# Exploring a nanobody interface with a DUF4352 protein

The target is a DUF4352 domain-containing protein from Actinomycetota.

Target sequence: MADGYSGPVRILDTNGILLTVGTVDLTPEEGGSWGGKLRVFDNTGVAGKALRVGLVIPDGPTVTAQLDPHSVDGEFAISEVFGVGPAPF

Starting nanobody, numbered sequentially along the chain: QVQLQESGGGLEQPGGSLRLSCATSGVTLSKYAVGWYRQAPGKQRELVATFLYEDFIKYADFVEGRFTISRDNAKNTVYLQMNGLRPEDTAVYYCHALDWGGFREKPPRYWGQGTQVTVSS

Modelled complex:
Amino acid sequence: MADGYSGPVRILDTNGILLTVGTVDLTPEEGGSWGGKLRVFDNTGVAGKALRVGLVIPDGPTVTAQLDPHSVDGEFAISEVFGVGPAPF
Amino acid sequence: QVQLQESGGGLEQPGGSLRLSCATSGVTLSKYAVGWYRQAPGKQRELVATFLYEDFIKYADFVEGRFTISRDNAKNTVYLQMNGLRPEDTAVYYCHALDWGGFREKPPRYWGQGTQVTVSS
Repeated sequence: MADGYSGPVRILDTNGILLTVGTVDLTPEEGGSWGGKLRVFDNTGVAGKALRVGLVIPDGPTVTAQLDPHSVDGEFAISEVFGVGPAPF
Repeated sequence: QVQLQESGGGLEQPGGSLRLSCATSGVTLSKYAVGWYRQAPGKQRELVATFLYEDFIKYADFVEGRFTISRDNAKNTVYLQMNGLRPEDTAVYYCHALDWGGFREKPPRYWGQGTQVTVSS
């Protein structure tokens, strides 16, 4: 059984255009949902914004997630990740 | 052990060019965000350009297309080609590596010793 994904991702807008890259820590949850956290540089197009995005997993699928802003840590912005549809792991 | 060693700094005239090199060891360039920061006297260290993940590159706004970051993975070396130099580019330029090895509160950072770039007015 998959135990999640922690590592780099490319982050796409709803039209498939690359917004930026970041690092995620994604885990499965009960009932088939999934999510976690995303870290990006704080002056990217994703930092501090509530967005619907595509997350491109290396050597894996592209999945949809809702991002909500959470905190800032130095040069990084942290968002909560709420997965949409099946988990990519 | 991570080691970063800069070279290529020097004195230039406005409009001139320099190419900085950062020899790396102990890092895998595909796993680290490797790039360049600079610090002018009395100012805070600021990002110039960096590779983030794979070939994604971030440039600071002040670069305005004048600088180009590149790398040679076979030589474990990252470069900064600096064109159109201005007096405000005068600073110590540092190679910087950021470890993306999983989600951590404070990912490890590594710095080189720095190389001086001086652009005379």

All structures and binding effects here are computed predictions, so experiments might show something different.

## CDR3 and CDR2 along the target's strands

The binder's Phe103, in CDR3, rests against target Thr23, Val24, Asp25, Lys37 and Arg39, with a backbone hydrogen bond to Ser6. If the binder carried F103M, would binding get stronger?

Prediction: No, it would weaken instead. The candidate cannot be placed reliably, but flexible methionine may cover this broad patch less well than a flat ring. The starting nanobody remains the working design.

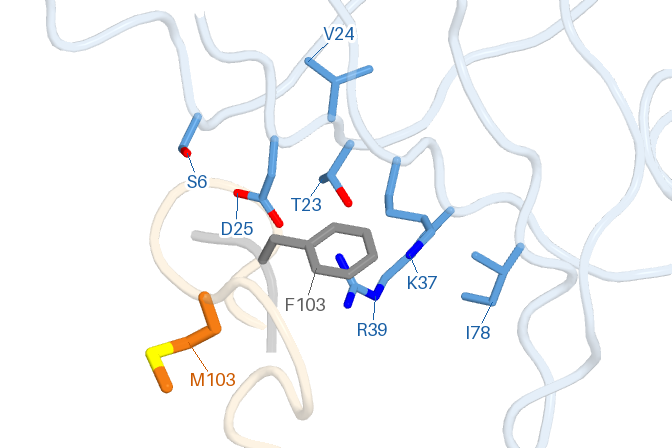
F103M, with the old side chain gray, the new one orange, and target residues including Thr23, Asp25 and Arg39 blue. Each close-up shows one of several predicted models, with close polar atoms joined by dashes; the discussion ignores those that don't recur across predictions.

In CDR2, Leu52 touches target Val21 and Phe41, Tyr53 touches Pro8, Arg10 and Val21, and Glu54 forms a salt bridge with Arg10. Is L52D+Y53N+E54P a weaker or stronger partner?

Prediction: Much weaker, it appears, with no dependable pose. Lost hydrophobic surface, a lost charge pair or proline's backbone constraint could each contribute.

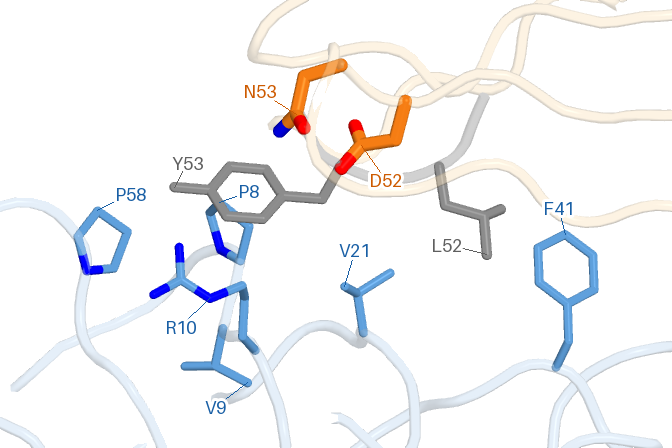
L52D+Y53N laid onto the earlier pose, near target Pro8, Val21 and Phe41.

The binder's Lys58, also in CDR2, hydrogen-bonds to target Asn43. Does K58R leave affinity intact?

Prediction: Yes, affinity is about the same. Arginine lies against target Phe41 instead, perhaps an even trade. The working design keeps lysine.

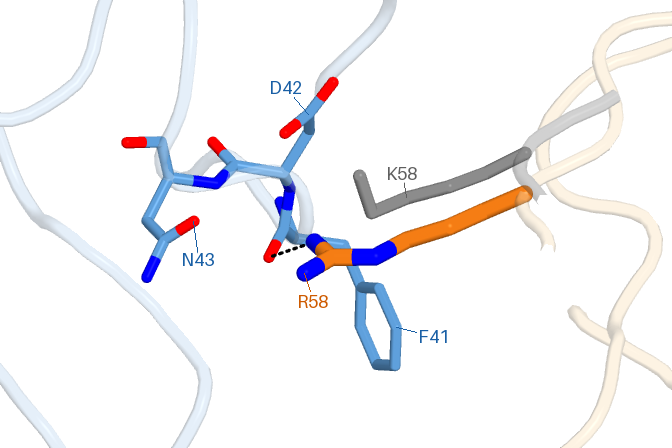
K58R beside target Phe41, Asp42 and Asn43.

In CDR3, Leu98 contacts target Phe76, Gly102 grazes Ser6, Thr23 and Arg39, and Arg109 forms a salt bridge with Glu75. How does L98A+G102K+R109N compare with the working design?

Prediction: It probably underperforms. Its placement is uncertain, though a shorter side chain at 98 and a missing charge at 109 are plausible costs.

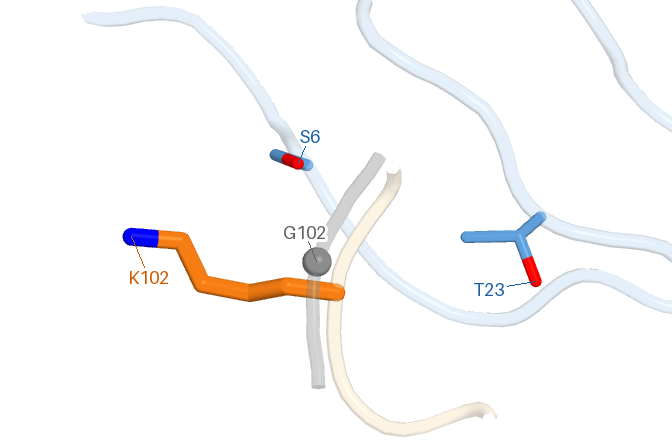
G102K near target Ser6 and Thr23.

Phe56 in CDR2 covers target Leu18, Thr20 and Val21. Does F56R do anything to binding at all?

Prediction: Yes, it weakens it greatly. No trustworthy pose emerges, but this largely nonpolar patch probably offers little compensation for burying arginine's charge.

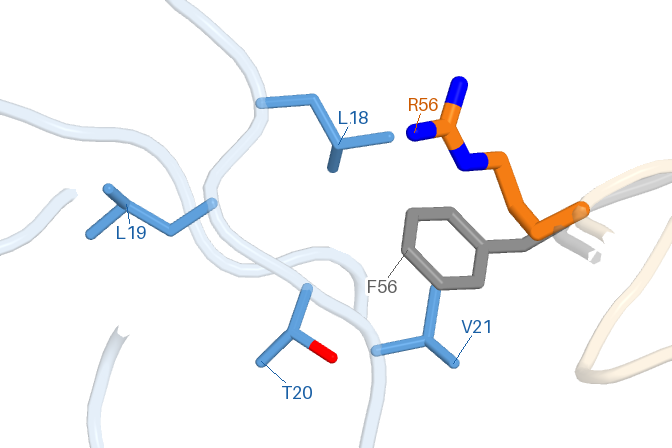
F56R beside target Leu18, Thr20 and Val21.

Return to the binder's Arg109 and its salt bridge with target Glu75. With R109N alone, would binding get stronger?

Prediction: No, it would weaken. The new contacts are unclear, but asparagine is short and neutral, which suggests the charge pair matters.

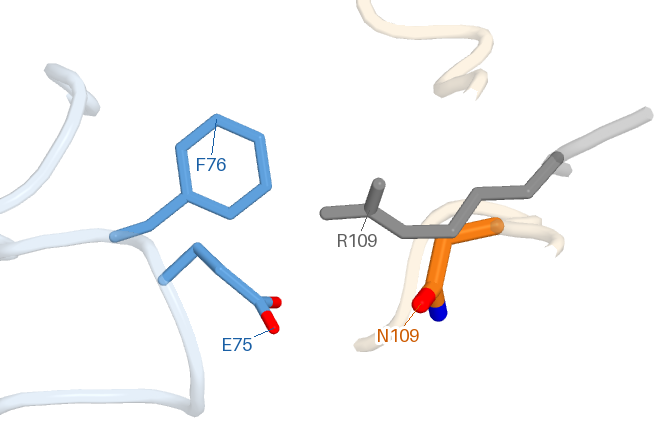
R109N near target Glu75 and Phe76.

The binder's Tyr53 meets the target around Pro8, Leu98 meets Phe76, and Phe103 covers the patch around Asp25. Is Y53M+L98V+F103E a weaker or stronger partner?

Prediction: Weaker, it appears, and its pose is unresolved. Glutamate might be repelled by target Asp25, although any of these mutations could be responsible.

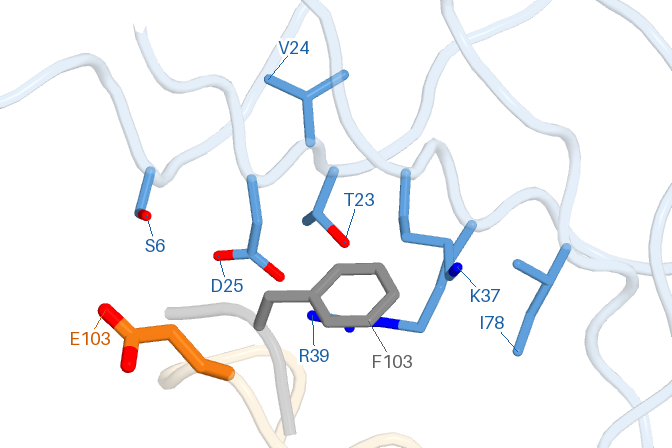
F103E among target Asp25, Lys37 and Arg39.

The binder's Leu52 and Leu98 touch target Phe41 and Phe76 respectively, while Phe103 lies against Lys37 and Arg39. Does L52V+L98I+F103R leave affinity intact?

Prediction: No, affinity drops. Without a reliable pose, repulsion between the new arginine and those basic target residues is only one possibility. The working design is still the starting sequence.

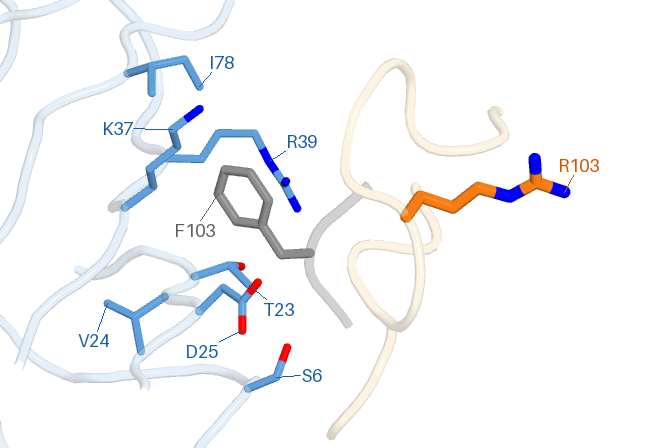
F103R laid onto the earlier pose, near target Asp25, Lys37 and Arg39.

## Around target Pro8, Arg10 and Val21

Gly101 in CDR3 has no consistent contact with the target. How does G101L compare with the working design?

Prediction: It probably binds better. Leu101 reaches target Pro8, while the binder's Leu98 gains contact with Phe41 and Trp100 with Arg39. Leucine likely adds nonpolar packing and may steady the loop. G101L joins the working design.

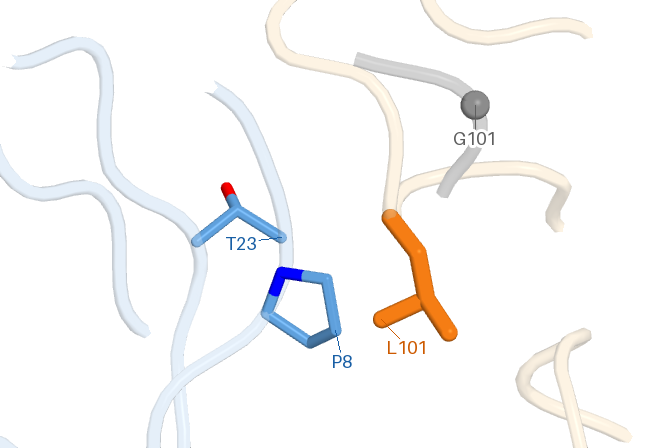
G101L near target Pro8 and Thr23, with the old binder laid onto the new pose.

The binder's Glu54 pairs its charge with target Arg10. Does E54T affect binding at all?

Prediction: Yes, it weakens it. Threonine hydrogen-bonds to Arg10, probably a poor substitute for the salt bridge. The binder's Tyr53 picks up target Val9 and Arg10, but the contacts just gained by Leu98 and Trp100 disappear.

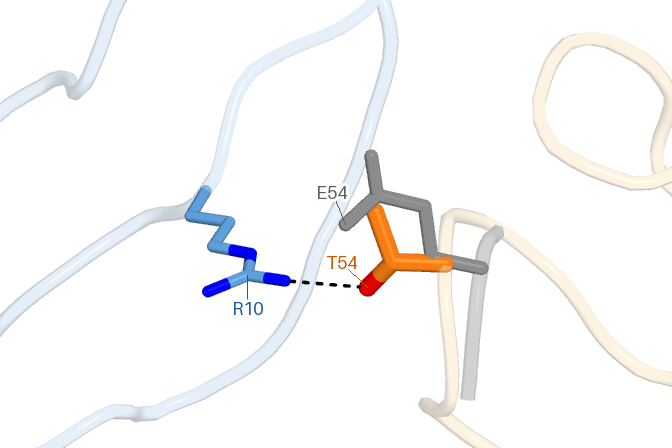
E54T beside target Arg10.

The binder's Leu52 sits on target Val21 and Phe41, Gly102 brushes Arg39, and Phe103 spans the strands bearing Thr23 and Arg39. Would L52F+G102S+F103L strengthen binding?

Prediction: No, it would weaken sharply, leaving no convincing pose. Extra bulk at 52 or the missing ring at 103 could contribute, but the effects cannot be separated.

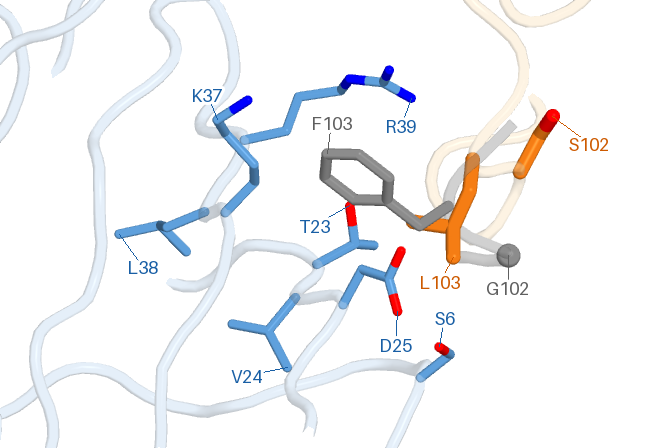
G102S+F103L near target Ser6, Thr23 and Arg39.

In the working design, Tyr53 contacts target Pro8 and Val21. Is the Y53I candidate a weaker or stronger partner?

Prediction: Apparently neither. Isoleucine keeps both contacts and adds target Gly22, suggesting that a nonpolar side chain can suffice without a ring or hydroxyl. Tyrosine stays.

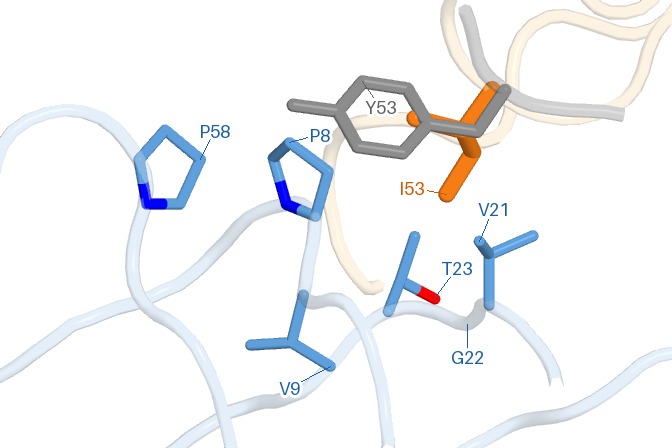
Y53I beside target Pro8, Val21 and Gly22.

## Around target Arg39 and Phe76

Trp100 in CDR3 nestles among target Val21, Gly22, Thr23, Arg39, Val40, Phe41 and Phe76. Does W100M leave affinity intact?

Prediction: No, affinity drops. Methionine only skims target Pro8 and Thr23, and the binder's Leu101 loses Pro8. Tyr53 reaches target Pro58 and Lys58 bonds to the backbone of target Asn43, but these gains apparently cannot replace the broad indole ring.

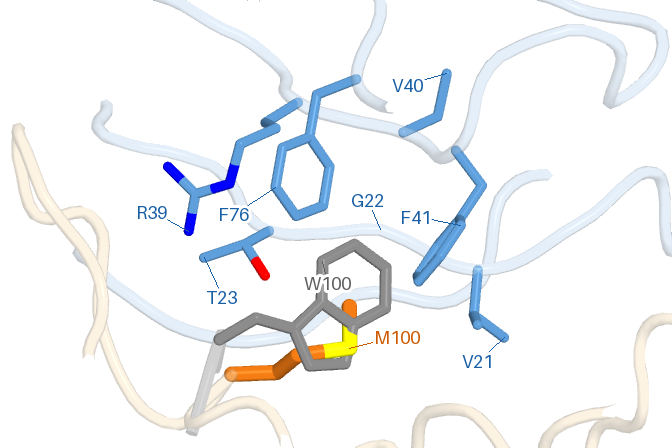
W100M among target Val21, Arg39, Phe41 and Phe76.

In the same loop, Gly102 lightly touches target Arg39, Arg104 makes a backbone hydrogen bond to it, and Pro107 contacts Phe76. How does G102K+R104K+P107L compare with the working design?

Prediction: It probably outperforms it. Lys102 hydrogen-bonds to the backbone of target Ser6, Lys104 keeps the backbone bond, and Leu107 touches both Arg39 and Phe76, although Trp100 loses its packing against Thr23. The added bond and wider packing may both help, but no mutation is isolated. All three are carried forward.

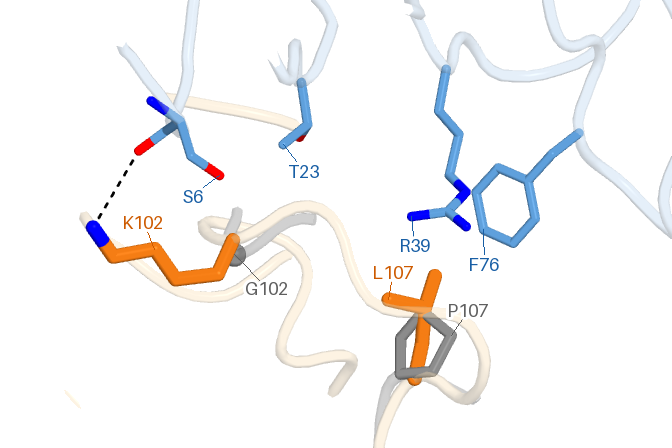
G102K+P107L near target Ser6, Arg39 and Phe76.

The binder's Leu52 contacts target Val21 and Phe41, Glu54 pairs with Arg10, and Leu107 spans Arg39 and Phe76. Does L52F+E54D+L107V do anything to binding?

Prediction: Yes, it weakens it greatly. Phe52 and Asp54 keep the same partners, but Val107 loses target Phe76 and Trp100 loses Phe41. Those losses may contribute, though they do not clearly explain so large a drop.

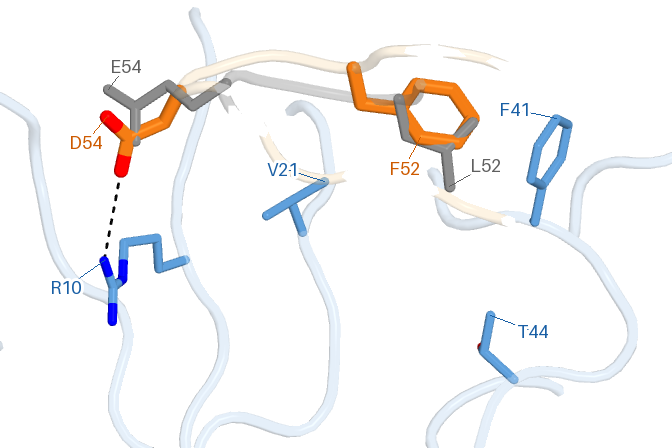
L52F+E54D near target Arg10, Val21 and Phe41.

Leu107 therefore remains in the working design, against target Arg39 and Phe76. If the binder carried L107W, would binding get stronger?

Prediction: No, it would weaken instead. Tryptophan touches the same residues, so the contacts do not explain the result. It may simply fit less comfortably.

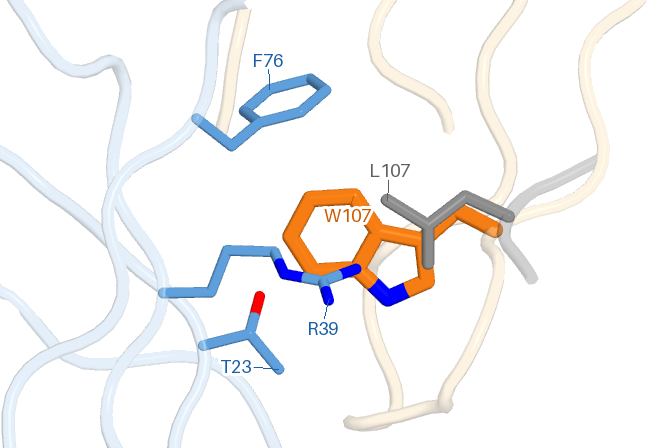
L107W beside target Thr23, Arg39 and Phe76.

## CDR1 and the wider interface

Lys31 in CDR1 makes no lasting contact with the target. Is the K31D candidate a weaker or stronger partner?

Prediction: Stronger, it appears, and the mutation is kept. Aspartate makes no stable contact either, so the interface offers no direct explanation. An indirect effect on loop shape is possible.

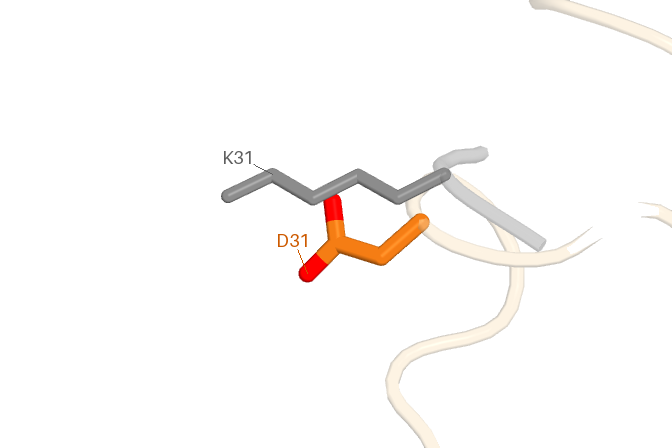
K31D, with no target residue close enough to be drawn.

The best design overall carries K31D+G101L+G102K+R104K+P107L. It is predicted to be a far better binder than the start, with moderate confidence in its modelled interface.

Final sequence: QVQLQESGGGLEQPGGSLRLSCATSGVTLSDYAVGWYRQAPGKQRELVATFLYEDFIKYADFVEGRFTISRDNAKNTVYLQMNGLRPEDTAVYYCHALDWLKFKEKLPRYWGQGTQVTVSS

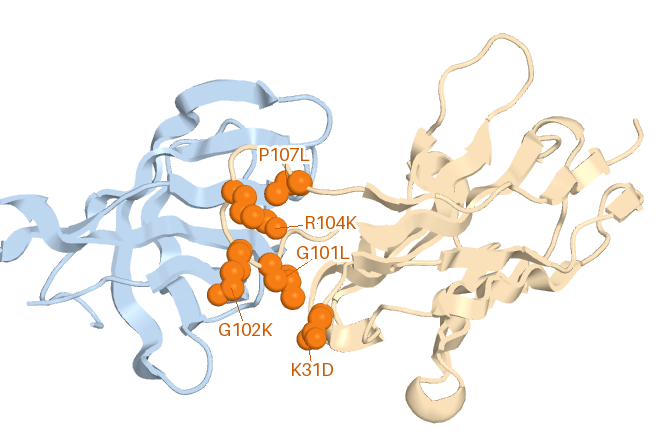
The final complex, with the target pale blue, the binder pale orange and side chains that differ from the start as orange spheres.

## What this target wants from a binder

The predictions favor aromatic side chains on the target's strands: binder Phe56 by Thr20 and Val21, Trp100 among Val21, Phe41 and Phe76, and Phe103 across Thr23 to Asp25 and Lys37 to Arg39. They also favor two charge pairs, binder Glu54 with target Arg10 and binder Arg109 with target Glu75.

Around these, leucine at binder position 101 improves predicted binding, likely by reaching target Pro8. Lys102, Lys104 and Leu107 are favored as a group, and Asp31 is favored for unclear reasons. Position 53 tolerates isoleucine, and 58 tolerates arginine.

The predictions argue against methionine at 100 or 103, arginine at 56, tryptophan at 107, and neutralizing either salt bridge. Keeping Leu52 and Leu98 looks prudent, although they change only alongside other mutations, so their individual importance is uncertain.